The target is a bacterial DUF3795 domain-containing protein.

Target sequence: MKQLIACCGLDCESCDARIATVKNDDELREKTAQKWSAMNNAPEITAATINCMGCRADGVKFAYCSDYCEIRKCVSGKGFNTCGDCDELDSCQIVGAVLQHAPGARENLM

Starting nanobody, numbered sequentially rather than by an antibody scheme: QVQLVESGGGSVQAGGSLRLSCVASGDTSMISNMGWFRQAPGKEREGVAALNRRTGRTYYADSVKGRFTVSLDNAKNTVYLQMNSLKPEDTALYYCAAKLFIPHITEPREDLDYWGQGTQVTVSA

Predicted complex (target, then binder):
Amino acid sequence: MKQLIACCGLDCESCDARIATVKNDDELREKTAQKWSAMNNAPEITAATINCMGCRADGVKFAYCSDYCEIRKCVSGKGFNTCGDCDELDSCQIVGAVLQHAPGARENLM
Amino acid sequence: QVQLVESGGGSVQAGGSLRLSCVASGDTSMISNMGWFRQAPGKEREGVAALNRRTGRTYYADSVKGRFTVSLDNAKNTVYLQMNSLKPEDTALYYCAAKLFIPHITEPREDLDYWGQGTQVTVSA
């Protein structure tokens, strides 16, 4: 359980990209790609790109998480496991949007 | 919270140019796209131009293609709209918008969209 908690507190156990990857579920990959490409105005997000073993797990990560996520970069740069290790969590503007919009993320970091 | 503040609106004669600016502040790390919408009196709000901040890809309404250019300064969290060859039909209240992308949230949600207060653009014949 805790191993599937992302750096930001999101729960990768319930992430459609990870679920599709671990189950090799191409229908879920396609559904996820349709949603994420529309949400990002990013037609390059296709079923073939929906691969992720989890933010903090070994293995492939969705490109956004590996290449662009400022939260993962910050956690890695400070040598933390998650944002829960950071003294500035309550005032942080890097993770703040996740904590605001995703139920339970803060509790997962505790 | 994300705050968006527009500036640069005003009045101009047809054929003129204006440059709008929008500064994003607050919890901006999860912004995936920024852009511009407009609403003329008695009309529905319409998308004008947008930019994906990760890839740099831009999108334009057909009515503004070739005349408007959207750009982004990531270091300043500022999106711009250069409006050239303005027409009276471009008269509207122009809004800056930002859309967040948070993995695991796979359905559209209105609370992931942030809006500025708007800046008026008036183009006289």

All structures and outcomes here come from computation, and none has been measured in the lab.

The first variant makes two swaps in the binder's CDR1 loop, Asp27→Gln and Ser29→Ala. Asp27 rests against the target's Gly96 and Ala97, while Ser29 touches target Glu70 and Ile94 and hydrogen-bonds to the Ile94 backbone. The pair is predicted to leave the binder holding the target less tightly, so the starting design remains the template for further swaps. Gln27 adds contact with target Gln93, but Ala29 keeps only its packing against Ile94. Elsewhere, binder Arg54 loses a hydrogen bond to target Tyr64, and binder Phe101 leaves target Met39. These losses may add up, though neither swap can be blamed alone.

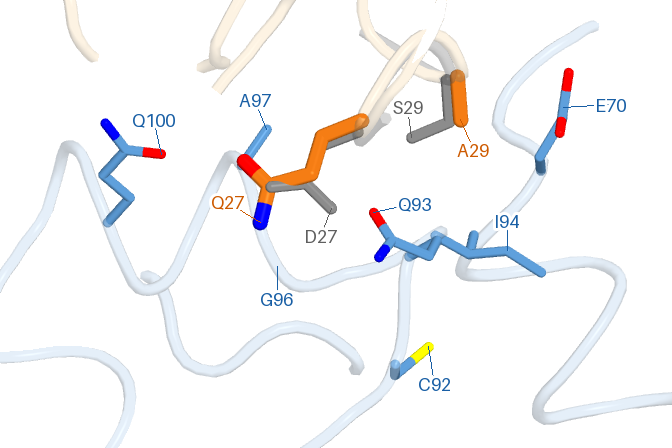
Asp27→Gln and Ser29→Ala near target Glu70, Gln93, Ile94 and Ala97, with old side chains gray, new ones orange and target residues blue. Here and below, any dashes link polar atoms that lie close in one sampled model; the description keeps to bonds found in a majority of the models.

Next comes His104→Val in CDR3, where the histidine lies against the target's Leu10, Asp11, Cys12 and Cys15. The valine form is expected to grip the target more tightly, and it becomes the template. Val104 touches just Leu10 and Cys15, which suggests that a compact, nonpolar side chain suits this patch. The binder also gains hydrogen bonds from Ser32 to target Asn40 and from Thr106 to target Asp16, though Arg54 loses its bond to target Tyr64.

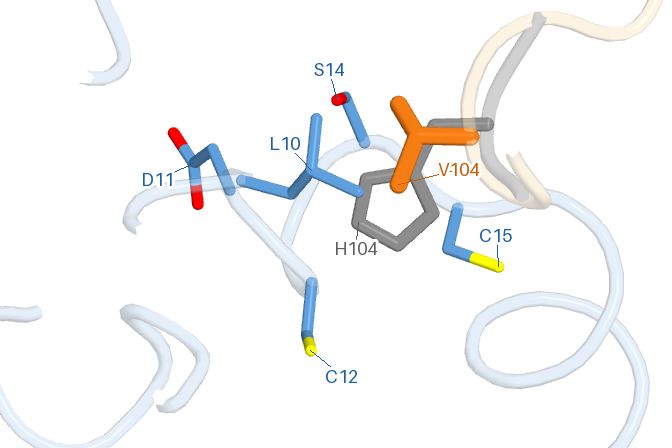
His104→Val beside target Leu10, Asp11, Cys12 and Cys15.

Asn33→Asp, Arg57→Glu and Thr106→Pro arrive together, one in each CDR. Asn33 hydrogen-bonds to target Asn40 and Asn41, Arg57 leans on target Pro43, and Thr106 bonds to target Asp16 while touching Lys35. For this trio, the computed binding verdict is strongly unfavorable. The binder can no longer be placed reliably, so there are no new contacts to read. Added negative charge or a proline-constrained loop could be responsible.

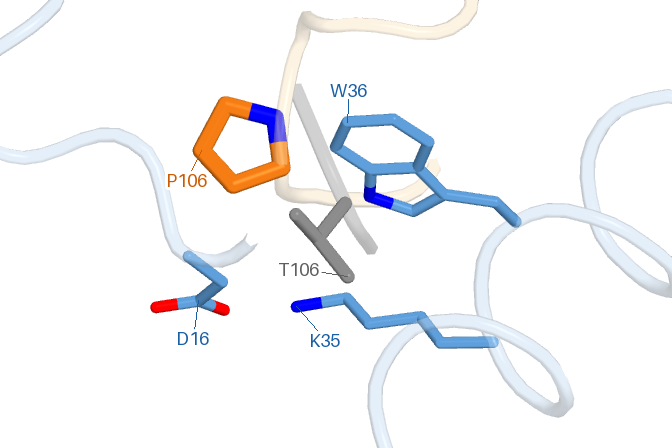
Thr106→Pro with target Asp16, Lys35 and Trp36.

Tyr59→Arg replaces a CDR2 tyrosine that sits against target Asn41 and hydrogen-bonds to its backbone. Predicted affinity shows no real departure from the template, which stays. The arginine also touches and bonds to Asn41, so it plausibly does the same job, although binder Asn33 loses its own bond to that residue.

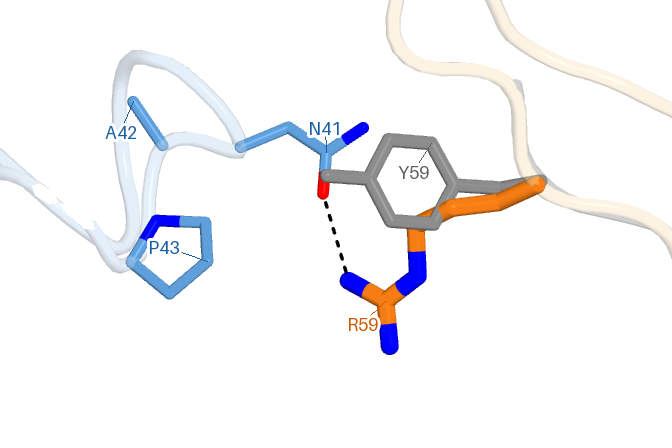
Tyr59→Arg next to target Asn41, Ala42 and Pro43.

Asp27→Gln returns, now with Asn33→Val and Arg54→Tyr. On the target, Asp27 touches Gly96 and Ala97, Asn33 bonds to Asn40 and Asn41, and CDR2's Arg54 lies against Tyr64 and Tyr68. Per the model, the combination probably boosts affinity, and all three swaps enter the template. Gln27 extends to target Gln93, Val33 trades hydrogen bonds for packing against target Asn40, and Tyr54 meets the same target tyrosines. Binder Tyr59 drifts off target Asn41. An aromatic ring among aromatic neighbors is an appealing explanation, but the credit belongs to the group.

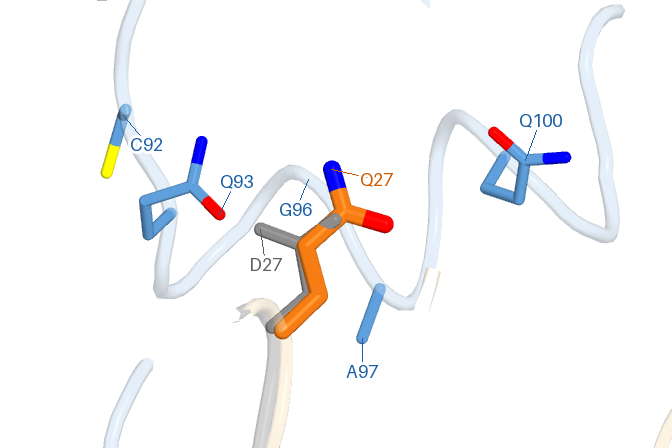
Asp27→Gln alongside target Gln93, Gly96 and Ala97.

The next variant pairs Ser32→Asp with Thr106→Ile. Ser32, in CDR1, hydrogen-bonds to target Asn40, and Thr106 now bonds to target Asp16 and touches Trp36. In the prediction, the pair leaves the binder attached far less tightly, and it is dropped. No dependable binding arrangement emerges. A new charge beside Asn40 may be costly, as may a larger hydrophobic group beside Asp16.

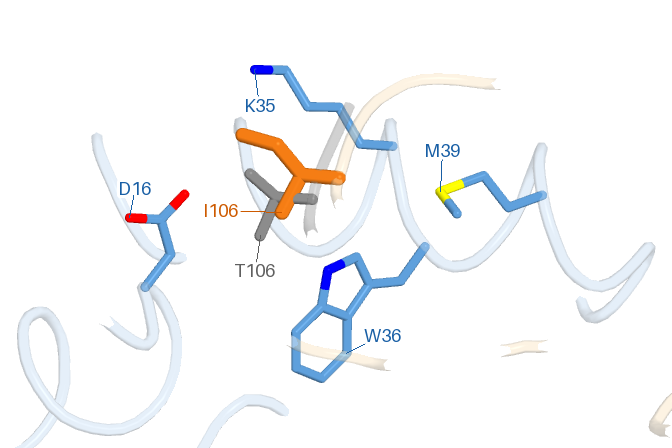
Thr106→Ile among target Asp16, Lys35, Trp36 and Met39.

Thr106→Ile is then combined with Asn52→His. Thr106 has the same partners as before, and Asn52, in CDR2, hydrogen-bonds to the target's Tyr64 and Asn40 backbone. This form is modelled as gripping the target far less tightly, again without a reliable placement, and the template stands. Suspicion falls on the shared isoleucine, but it is never tested alone, and a bulkier ring at position 52 could be disruptive too.

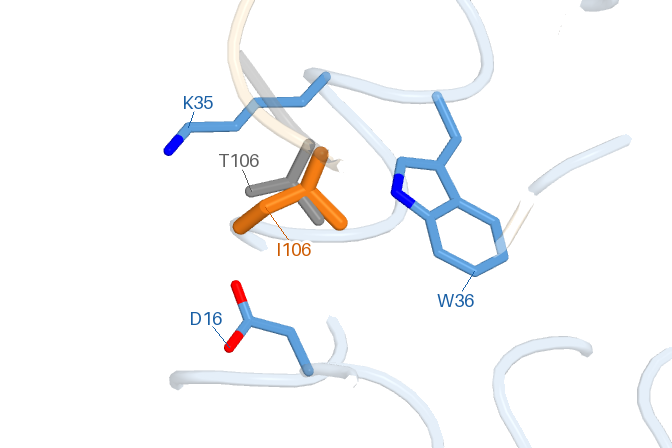
Thr106→Ile facing target Asp16, Lys35 and Trp36.

Ser29→Ala now appears by itself. The serine still touches target Glu70 and Ile94 and bonds to the latter's backbone. Here the computed verdict on binding is neutral, and serine stays. Alanine keeps the packing while giving up the hydrogen bond, suggesting that this bond contributes little in the present template.

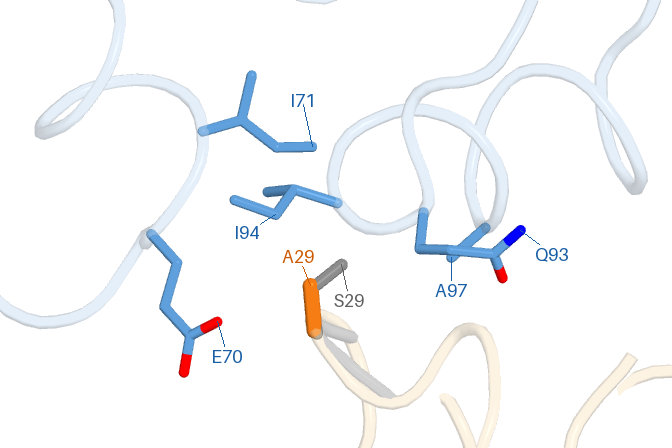
Ser29→Ala close to target Glu70 and Ile94.

Tyr59→Arg gets another turn, alongside Asp113→Val in CDR3. Neither outgoing residue has a steady contact with the target at this point. Predicted affinity improves over the template, and both swaps are carried forward. Arg59 only grazes target Asn41, Val113 finds no lasting partner, and binder Thr106 loses its bond to target Asp16. Both swaps make the binder's net charge more positive, but the contacts do not explain the gain.

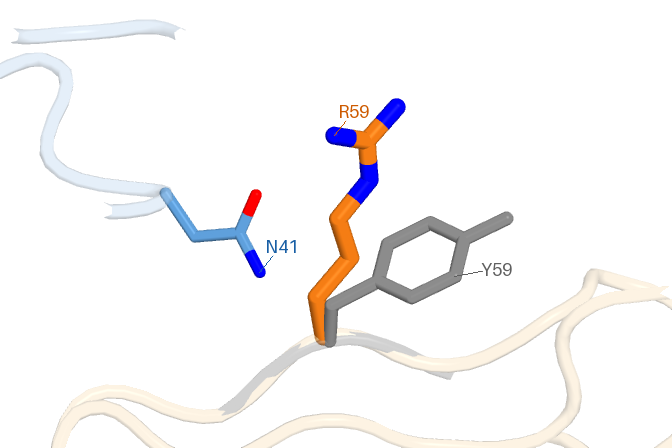
Tyr59→Arg with target Asn41.

Arg57→Leu changes a CDR2 residue that rests on target Pro43 and forms a salt bridge with target Glu44. According to the model, the swap probably does little to affinity, and it is not adopted. Leucine keeps the Pro43 contact without the bridge. Salt bridges near water often yield little net benefit, which may be the case here.

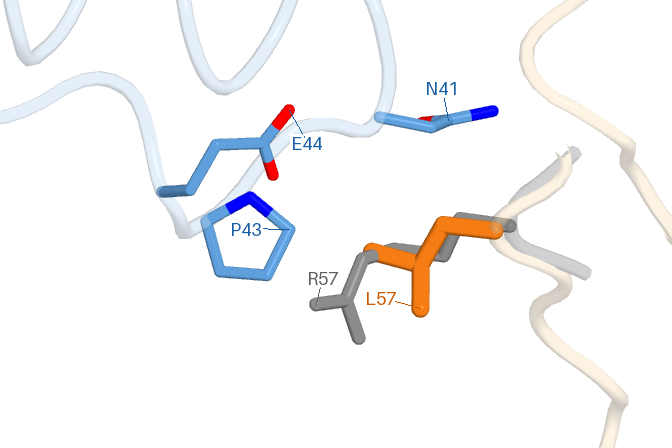
Arg57→Leu near target Pro43 and Glu44.

Ile105→Leu reshapes a CDR3 side chain that sits against target His101. The binder is expected to hold on about as tightly as before, so isoleucine remains. Leucine touches His101 and also target Ala102, and binder Asp111 gains a hydrogen bond to His101. The site seems indifferent to where this nonpolar side chain branches.

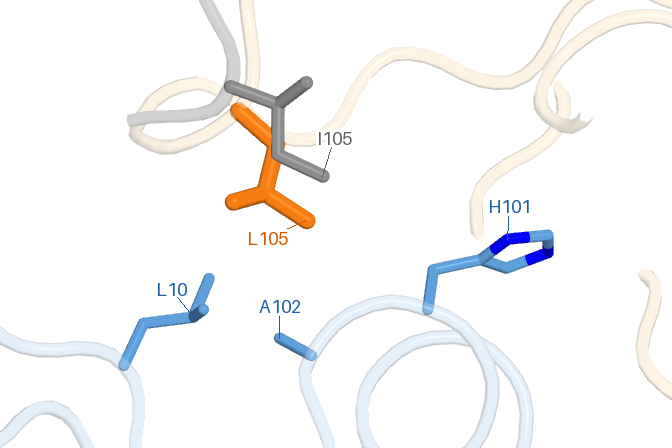
Ile105→Leu beside target Leu10, His101 and Ala102.

Phe101→Leu alters the CDR3 residue nestled among the target's Trp36, Met39, Asn40 and Tyr64. The leucine form is predicted to grip far less tightly and is discarded. Of those partners it retains only Tyr64, and binder Asn52 loses its hydrogen bond to that tyrosine. New bonds elsewhere evidently do not compensate. The broad, flat ring probably spans this largely hydrophobic surface in a way that leucine cannot.

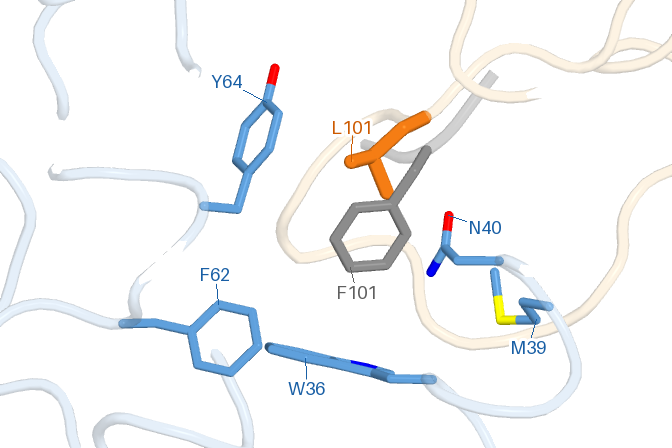
Phe101→Leu among target Trp36, Met39, Asn40 and Tyr64.

Ile105→Val and Tyr114→His both involve CDR3 residues that touch target His101, with the tyrosine also hydrogen-bonding to it. For the pair, the modelled binding verdict is neutral, and the template is unchanged. Both new residues only brush the target, while binder Leu100 comes into contact with His101. That shift may offset the looser packing.

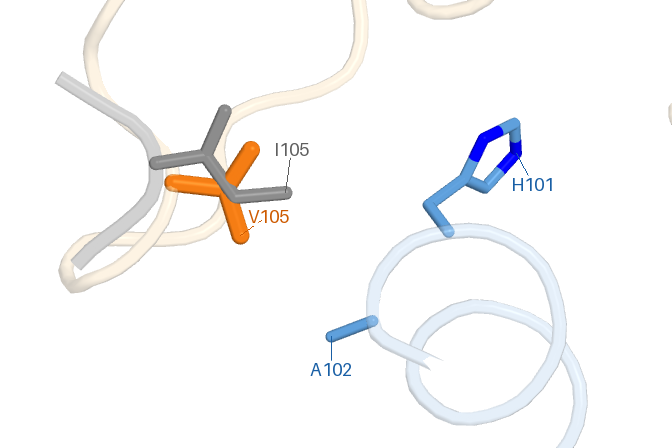
Ile105→Val next to target His101 and Ala102.

Arg57→Gly removes the side chain that meets target Pro43 and Glu44. Computed affinity stays level with the template, which keeps its arginine. Glycine makes no steady target contact, so the Pro43 packing appears to be as dispensable as the salt bridge.

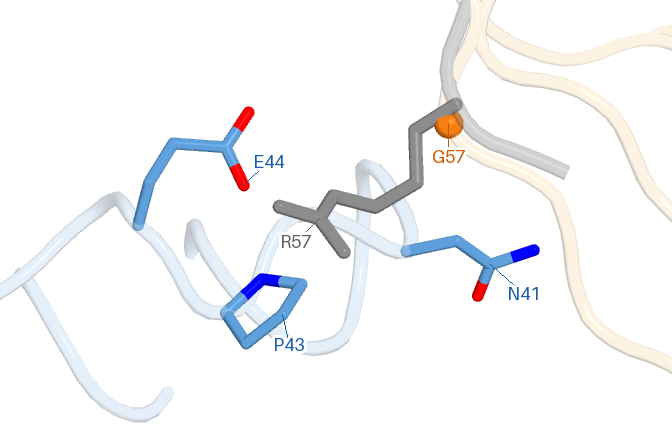
Arg57→Gly with target Asn41, Pro43 and Glu44.

Thr106→Asn replaces a threonine that by now only skims target Asp16 and Lys35. Per the model, this probably does not alter affinity much, and threonine is retained. Asparagine hydrogen-bonds to target Asp16 and Trp36, while binder Ile105 slips off target His101. A polar residue seems acceptable here, though its new bonds may only repay the lost packing and the cost of shedding water.

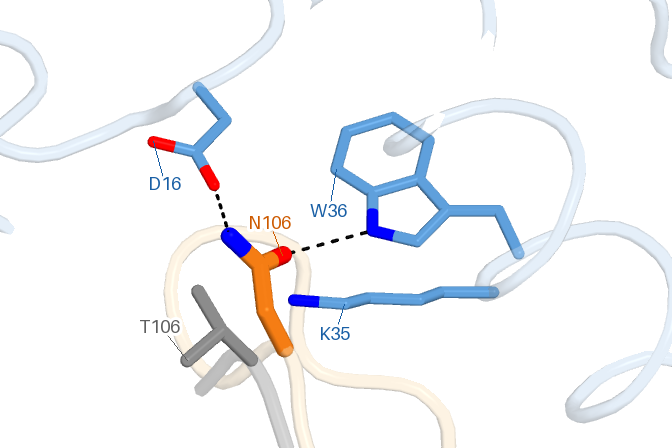
Thr106→Asn near target Asp16, Lys35 and Trp36.

Gly26→Pro changes a CDR1 glycine in faint contact with target Gln93. The swap is predicted to leave the binder holding less tightly, and it is set aside. Proline settles against Gln93, but neighboring binder Gln27 loses its contacts with target Gln93, Gly96 and Ala97. The rigid ring likely restricts a backbone shape that glycine allows.

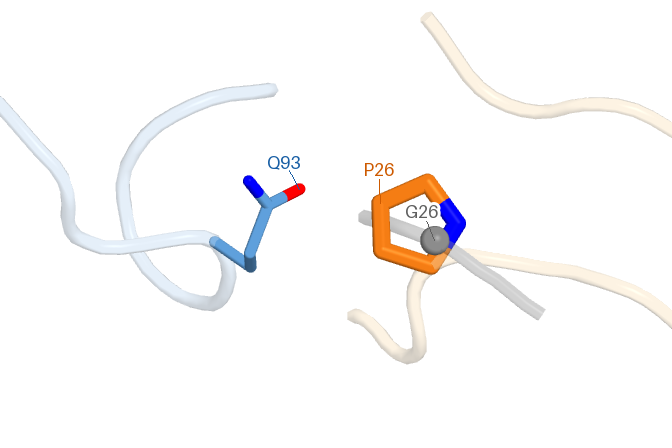
Gly26→Pro beside target Gln93.

The best design overall carries Asp27→Gln, Asn33→Val, Arg54→Tyr, Tyr59→Arg, His104→Val and Asp113→Val. It is predicted to bind far better than the starting nanobody, with a confidently modelled interface.

Final sequence: QVQLVESGGGSVQAGGSLRLSCVASGQTSMISVMGWFRQAPGKEREGVAALNRYTGRTRYADSVKGRFTVSLDNAKNTVYLQMNSLKPEDTALYYCAAKLFIPVITEPREDLVYWGQGTQVTVSA

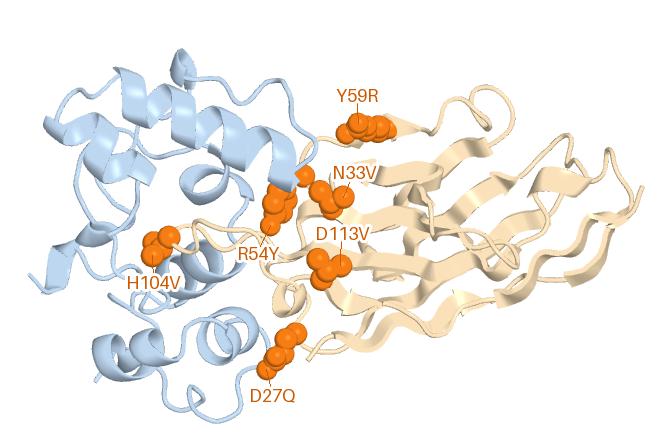
The whole final complex, with the target pale blue, the binder pale orange and side chains that differ from the start shown as orange spheres.

Against this target, the predictions most clearly favor two features of the binder's CDR3: an aromatic ring at position 101, spanning target Trp36, Met39, Asn40 and Tyr64, and a compact nonpolar residue at 104, against target Leu10 and Cys15. Binder Ile102, Ile105, Arg109, Asp111, Leu112 and Tyr114 gather around target His101, with some latitude at 105 and 114. The predictions also favor binder Gln27, Val33 and Tyr54 as a set, and Arg59 and Val113 as a pair, although that pair has almost no contact with the target.

They lean toward keeping small polar residues at binder positions 32 and 52, which bond to target Asn40, and at 106, near target Asp16, though the evidence against alternatives comes from combined swaps. Binder position 57 is permissive, and 29 accepts alanine as a lone swap. The changes to avoid are leucine at 101, proline at 26, and the combinations that put proline or isoleucine at 106 alongside new acidic residues or a histidine at 52.